Substitutions in a minibinder against an Ivy family lysozyme inhibitor

The target is an Ivy family c-type lysozyme inhibitor from Methylobacterium fujisawaense. Its site combines strand residues, including His73 to Gly76, Leu81 and Met83, with helical Leu34 and Tyr41 and surrounding loops.

Target sequence: MRRLLHVVVTVAALAPLPAQPVEPLGAALTFPQLVAGNPAYRMAWDRLLAEIPATDQKATFMRSLAGPATPMHAVGGDGRLLMVGTLCEPRNCDANDVVVVMIPPTNRMYAVHRRRVDVPLHLRFLGHPDPAMRAILIGQAKLADRPQAAR

Starting binder, 91 residues: MLSKKKQKEYDKEIDKLIKKYAKDSSKERQEFLKEVARQLVKKFRKLKKKVKVRTIVELLAFASEHYGPKTEDELFDIVYRLLIQFLKNKK

In silico complex, binder last:
């Protein structure tokens, strides 16, 4: 009984008139959408996925591109334009996510897959990033850890 | 606030870069992209924001290819927003 009141108040964000999320003007493109619309990016992603051991069940969401995803955003790094997106395992985003960095106009991709099994955060770099790209990937992953209220 | 000389320099650079990045597109598509790029360069120079023409054209080419069919205004708005993010996240 009291749990329902607690949930109703929270969900009553609806009262707000909601709190309709403001869609960017035709601008929301996530990494799963980009890959779905682009065979060359699908092939590049599959090459990255091939670097992951077949026994790693934590990579399932990456193979299916399922789960919450951020809109692609632009950053400057290593003297070039980078496009960045993130994806996480449904209902497990704090323990299993991936950051993807792309270098337009090429099909080149790099990623960091982060898995929290117990205490330590385990990182797997994909696409053979050099030290500068690893630093960029880590920096972008730390931004994904920021509280959603900053959105 | 661009002089005519500086505008011509930007236009030449835009033309070169669009031809490079959209070489497989029709001439009509290339002229469309050049016009959007010109508007973006003018906008950011008017705002006194330092962003390279190459970065503007790279983002424009990416957005044009991957965000689906867009009008001129829609594409301008997408790339403008991405450029603002780029400037905030430049490290």
């Amino acid at each position: 009984m009291r749990r329902l009141l607690h949930v109703v108040v929270t969900v009553a964000a609806l009262a707000p008139l909601p709190a309709q999320p403001v869609e960017p003007l035709g601008a929301a493109l996530t990494f799963p959408q980009l890959v779905a619309g682009n065979p060359a990016y699908r092939m590049a992603w599959d090459r990255l996925l091939a670097e992951i051991p077949a026994t790693d069940q934590k990579a399932t969401f990456m193979r299916s591109l399922a789960g919450p995803a951020t809109p692609m955003h632009a950053v400057g790094g290593d003297g070039r334009l980078l496009m960045v997106g993130t994806l996480c395992e449904p209902r497990n985003c704090d323990a299993n996510d991936v950051v993807v960095v792309m270098i337009p106009p090429t099909n080149r991709m790099y990623a960091v897959h982060r898995r929290r099994v117990d205490v330590p955060l385990h990182l797997r770099f994909l696409g053979h990033p050099d030290p500068a790209m690893r630093a960029i990937l880590i920096g972008q992953a730390k931004l994904a850890d920021r509280p959603q209220a900053a959105r | 606030m661009l002089s005519k000389k500086k505008q011509k320099e930007y236009d030449k650079e835009i033309d070169k870069l669009i031809k490079k990045y959209a070489k497989d597109s029709s001439k009509e598509r290339q002229e469309f992209l050049k016009e959007v790029a010109r508007q973006l360069v003018k906008k950011f120079r008017k705002l006194k924001k330092k962003v390279k023409v190459r970065t503007i054209v790279e983002l424009l080419a990416f957005a044009s290819e991957h965000y689906g069919p867009k009008t001129e205004d829609e594409l301008f708005d997408i790339v403008y927003r991405l450029l603002i993010q780029f400037l905030k996240n430049k490290k």

Every structure and binding effect described here is predicted by computation, not measured. Substitutions are always in the binder, and each variant is built on and compared with the current lead, the best design so far.

1. E58T replaces a helix 3 glutamate that only grazes target Leu81. Predicted binding is stronger, and this variant becomes the lead. Thr58 packs against target Leu81 and Pro104, so a small, uncharged side chain probably suits this nonpolar patch better. Elsewhere, binder Asn89 gains a hydrogen bond to the backbone of target Ala74.

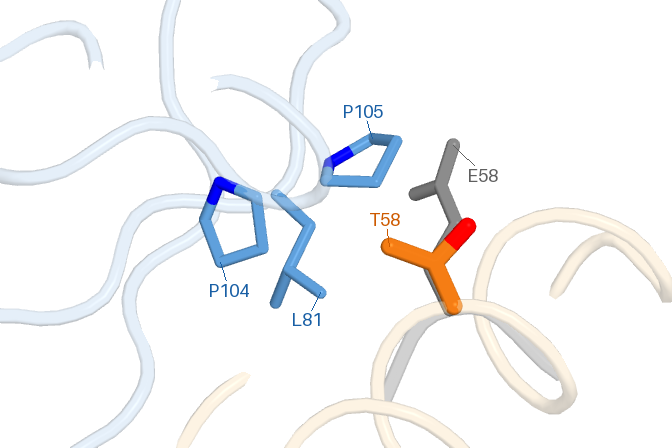
E58T beside target Leu81, Pro104 and Pro105, with the old side chain gray, the new one orange and target residues blue. The close-ups each come from a single predicted structure, whose polar contacts are dashed; the text follows the consensus of the predictions, so the two can differ.

2. Y21L+L59A+L82Y alters binder Tyr21, resting on target Pro105, Leu59, on target Leu81, and Leu82, which skims target Ala74 and Met83. Computed binding goes down sharply, and no reliable pose emerges. Alanine may leave a gap at 59, but the three effects cannot be separated.

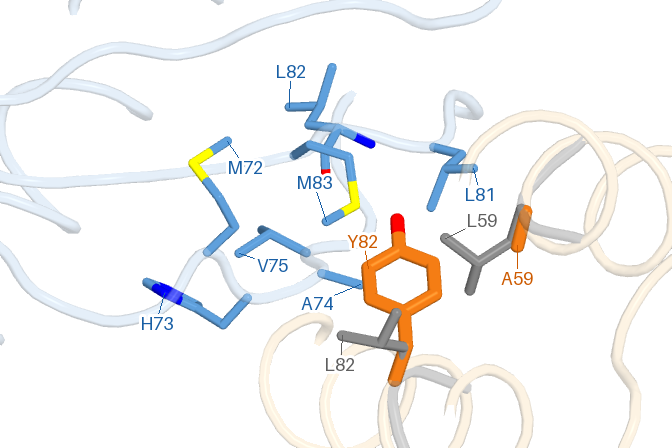
L82Y and L59A overlaid on the earlier pose, near target Ala74, Leu81 and Met83.

3. L59Y+I78G+F86Y changes Leu59 again, Ile78, which brushes target Gly26 and Ala27, and Phe86, which covers target Ala74 to Gly76 and Leu81. The result is a large predicted loss, with no dependable placement of the binder. Tyrosine could crowd position 59, and glycine could loosen helix 4.

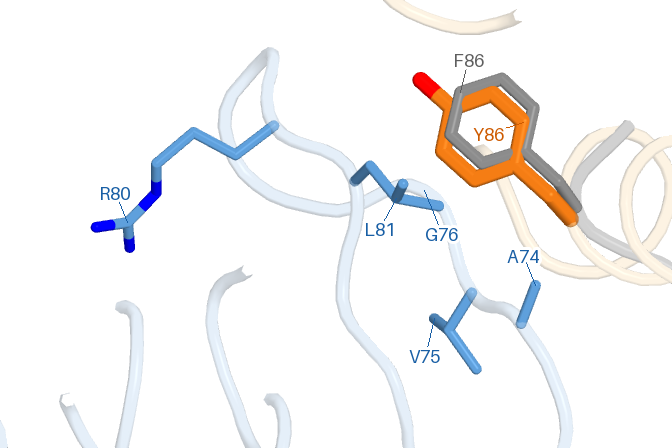
F86Y overlaid on the earlier pose, with target Ala74 to Gly76 and Leu81.

4. F62L+Y67V+Q85K replaces Phe62, seated among target Leu34, Tyr41, Met83 and Pro104; Tyr67, on target Ala28 and Leu29; and Gln85, which lies on target His73 and hydrogen-bonds to the Ala74 backbone. The combination is predicted to destabilize the complex severely, leaving its geometry uncertain. Removing two aromatic rings plausibly costs too much hydrophobic packing.

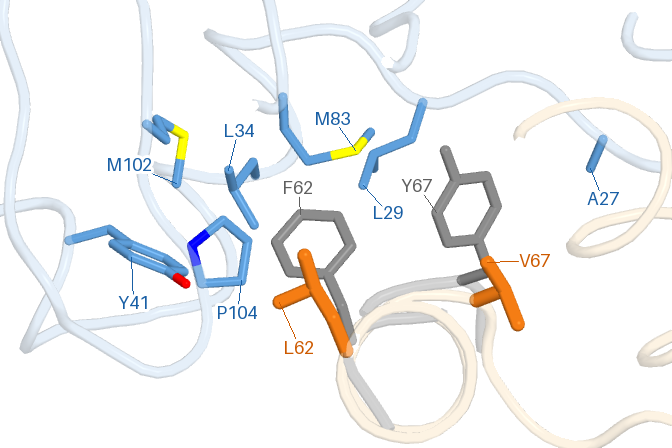
F62L and Y67V overlaid on the earlier pose, near target Leu29, Leu34, Tyr41 and Met83.

5. F62D+F86W+N89G changes both phenylalanines just described and Asn89, which contacts target Ala74 and Val75. Predicted binding is far weaker, without a trustworthy pose. Placing a charge in the hydrophobic pocket around binder position 62 is a likely cause, though it is not tested alone.

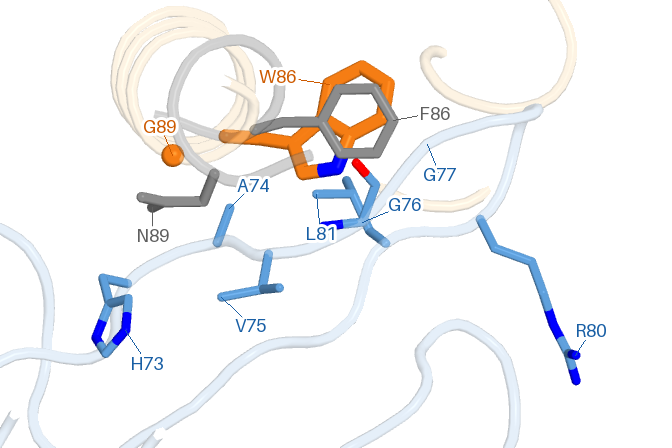
F86W and N89G beside target His73 to Gly77 and Leu81.

6. H66N+D73K+F86Y replaces His66, against target Leu34, Asn38 and Tyr41; Asp73, with no lasting target contact; and Phe86 on the target strands. Computed binding goes up, and all three substitutions enter the lead. Binder Asn66 and Glu65 now hydrogen-bond to target Asn38. Tyr86 retains the ring's packing and makes a backbone hydrogen bond with target Ala74, while Lys73 stays out of contact. The new polar pairing may explain the gain, and F86Y alone seems unlikely to account for variant 3.

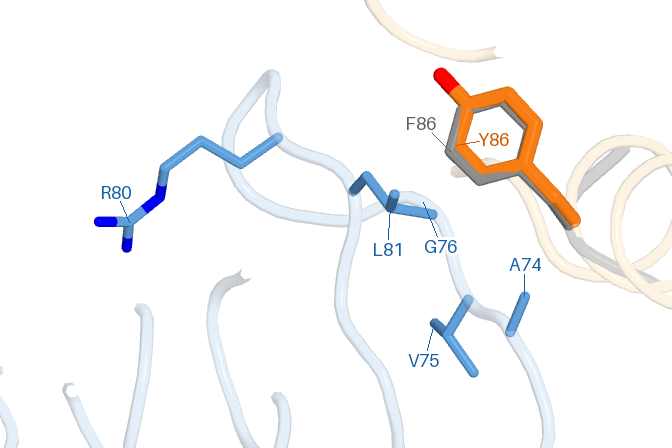
F86Y against target Ala74 to Gly76, Arg80 and Leu81.

7. L59D+E65R+Y86L alters Leu59, now on target Ala74, Leu81 and Met83, along with Glu65, the partner of target Asn38, and the strand-covering Tyr86. This is predicted to weaken binding greatly, and the binder finds no convincing position. Aspartate among nonpolar groups is probably costly, although the other substitutions may contribute.

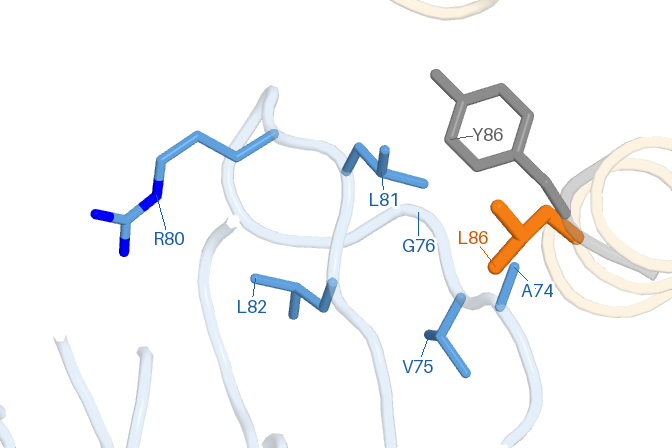
Y86L overlaid on the earlier pose, near target Ala74 to Gly76 and Leu81.

8. L82Y+K90Q+K91N changes Leu82, on target Met83, and two terminal lysines: Lys90 grazes target Gly76, and Lys91 pairs with it backbone to backbone. The set is predicted to stabilize the complex and is carried forward. Tyr82 spans target Ala74 and Met83, Gln90 remains peripheral, and Asn91 adds a hydrogen bond to the Gly76 backbone. Binder Asn89 and Tyr67 also gain bonds to the backbones of target Gly76 and Leu29, respectively. Broader packing and a better anchored tail may both help, and L82Y is tolerated here despite variant 2.

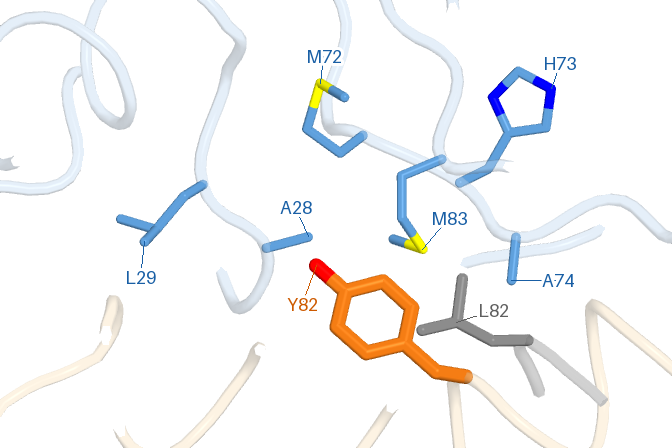
L82Y near target Ala28, His73, Ala74 and Met83.

9. Y21L+Y82A+Q85W replaces Tyr21 on target Pro105, Tyr82 on target Ala74 and Met83, and Gln85 at target His73 and Ala74. Computed binding falls steeply, and the pose shifts. Leu21 and Trp85 still reach Pro105 and His73, but Ala82 hardly meets the target, and binder positions 85 and 89 lose their hydrogen bonds to Ala74. A weaker grip on this strand is the likely reason.

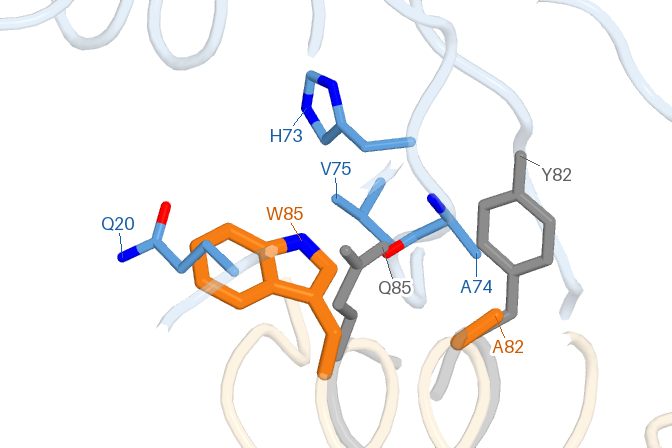
Q85W and Y82A near target His73 to Val75, with the old binder overlaid on the new pose.

10. T55I+L60V+E74G changes Thr55, which skims target Leu81, and two residues without steady target contacts. Predicted binding is essentially unchanged, so the lead stays. In a shifted pose, Ile55 meets target Arg80 and binder Arg54 bonds to the target Gly79 backbone, while Asn91 loses one bond to target Gly76. These changes may cancel.

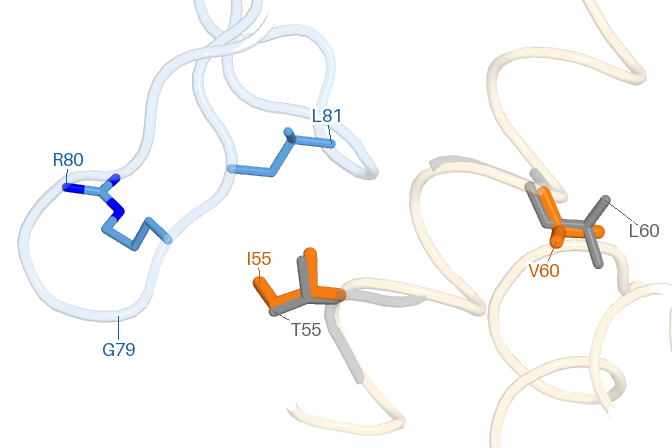
T55I and L60V with target Gly79 to Leu81, the old binder overlaid on the new pose.

11. Y67Q+Q85R+Q90G replaces Tyr67, which packs on target Ala28 and Leu29 and bonds to the latter's backbone; Gln85, bonded to target Ala74; and Gln90, at the fringe of target Gly76. Predicted binding is weaker. Gln67 still touches Leu29 but bonds to the target Ala27 backbone instead, and Gly90 makes no steady contact. Arg85 keeps only the His73 packing, and binder Asn89 also releases Ala74, so lost hydrogen bonds may again be responsible.

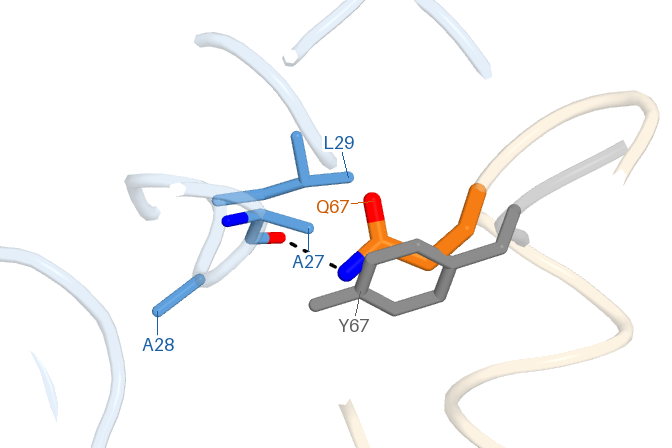
Y67Q beside target Ala27, Ala28 and Leu29.

12. T58E+Y86L+Q90K alters Thr58 on target Leu81 and Pro104, Tyr86 on target Val75, Gly76 and Leu81, and the peripheral Gln90. The outcome is a predicted loss. Glu58 contacts target Pro105 instead, Leu86 no longer covers Gly76, and Lys90 only grazes it. Undoing the substitution from variant 1 probably contributes, as may the missing ring.

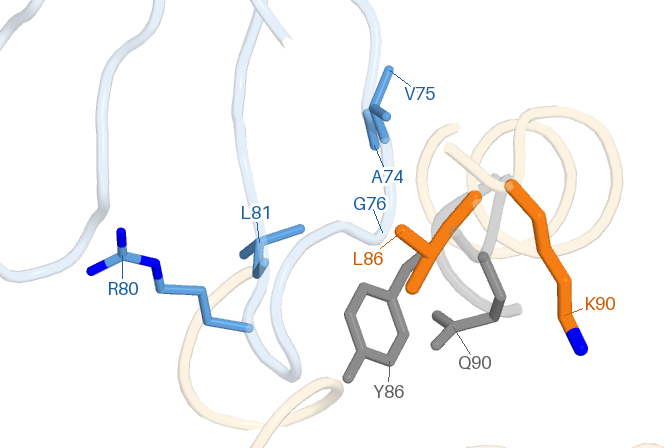
Y86L and Q90K near target Ala74 to Gly76 and Leu81.

13. Y67R+R81I+N91D changes Tyr67 on target Ala28 and Leu29, Arg81, which brushes target Pro24, and Asn91, bonded twice to target Gly76. Computed binding drops heavily. Arg67 makes only glancing contacts, Ile81 and Asp91 make no steady ones, and binder Asn66 loses target Leu34 and Asn38. The interface appears to loosen at both ends.

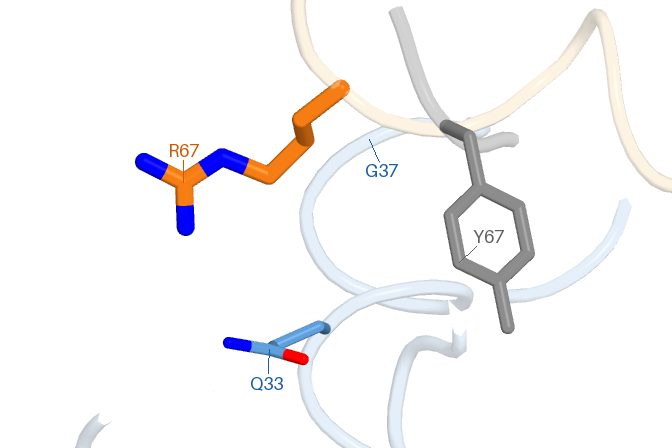
Y67R near target Gln33 and Gly37, with the old binder overlaid on the new pose.

14. T58M+N66Q+Q85K replaces Thr58 on target Leu81 and Pro104, Asn66 at target Leu34 and Asn38, and Gln85 at target His73 and Ala74. A large predicted loss follows, with no credible pose. All three side chains grow longer, which could disturb close packing and hydrogen-bond geometry.

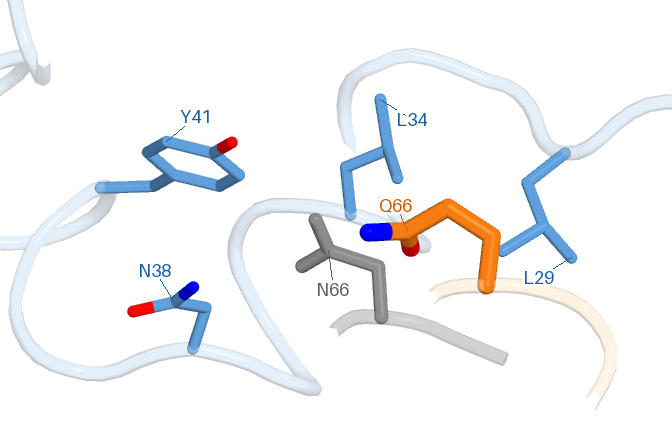
N66Q among target Leu29, Leu34, Asn38 and Tyr41.

15. K27P+D77N+R81K changes Lys27 and Asp77, neither in steady contact with the target, and Arg81, just reaching target Pro24. Computed binding holds about level, and the lead is kept. Pro27 and Asn77 remain out of contact and Lys81 merely skims target Gly26, suggesting that these positions contribute little directly.

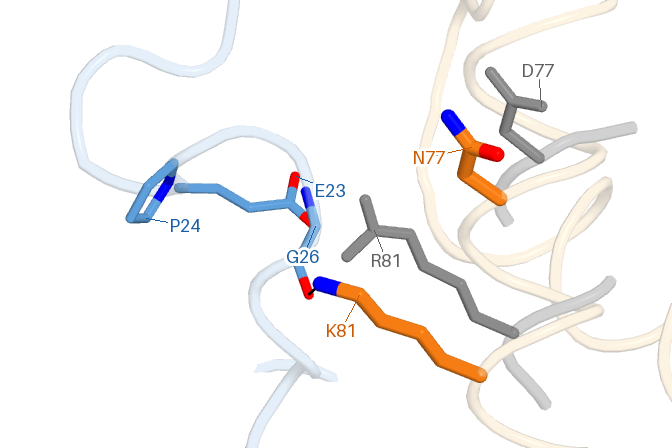
R81K and D77N with target Glu23, Pro24 and Gly26.

16. Y86W enlarges the ring lying on target Val75, Gly76 and Leu81. This substitution is predicted to weaken binding. Yet Trp86 retains those partners, adds target Ala74, Gly79 and Arg80, and hydrogen-bonds to the Arg80 backbone. The contacts do not explain the loss, a reminder that touching more of a target need not improve a design.

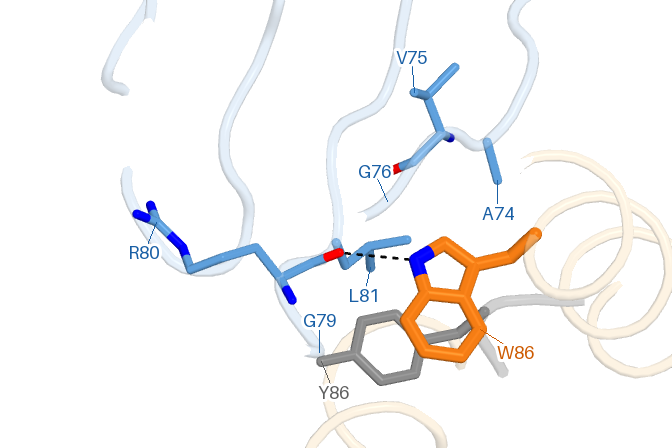
Y86W against target Ala74 to Gly76 and Gly79 to Leu81.

The best design is variant 8, carrying E58T+H66N+D73K+L82Y+F86Y+K90Q+K91N. Its predicted binding is far stronger than that of the starting binder, and its interface is modelled with confidence.

Final sequence: MLSKKKQKEYDKEIDKLIKKYAKDSSKERQEFLKEVARQLVKKFRKLKKKVKVRTIVTLLAFASENYGPKTEKELFDIVYRYLIQYLKNQN

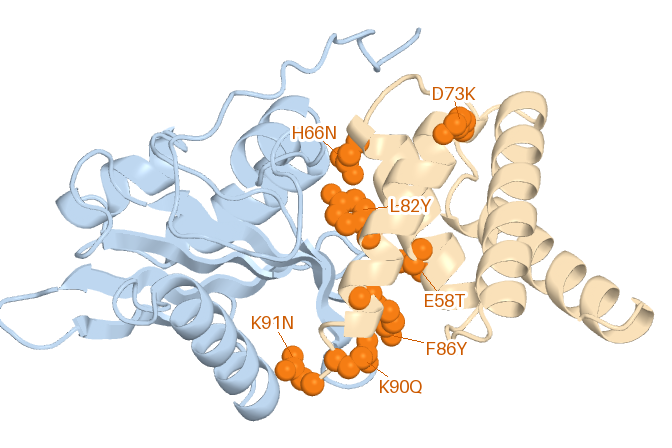
The whole final complex, with the target pale blue, the binder pale orange and side chains that differ from the start as orange spheres.

The predictions favor a hydrophobic center bordered by neutral hydrogen-bonding groups. On binder helix 3, that means a small threonine at 58 and leucine at 59 against target Leu81, and phenylalanine at 62 among target Leu34, Tyr41, Met83 and Pro104. Binder tyrosines at 21, 67, 82 and 86 cover target Pro105, Leu29, Met83 and Val75, respectively. Amide residues suit the edges: binder Asn66 pairs with target Asn38, while binder Gln85, Asn89 and Asn91 engage the backbone of target Ala74 and Gly76.

The predictions disfavor glutamate at binder position 58 and tryptophan at 86, each compared with its alternative in isolation. Less certainly, because the substitutions came in groups, they argue against charges at 59 or 62, removing the rings at 62, 67, 82 or 86, and replacing Gln85 with a basic or bulky residue.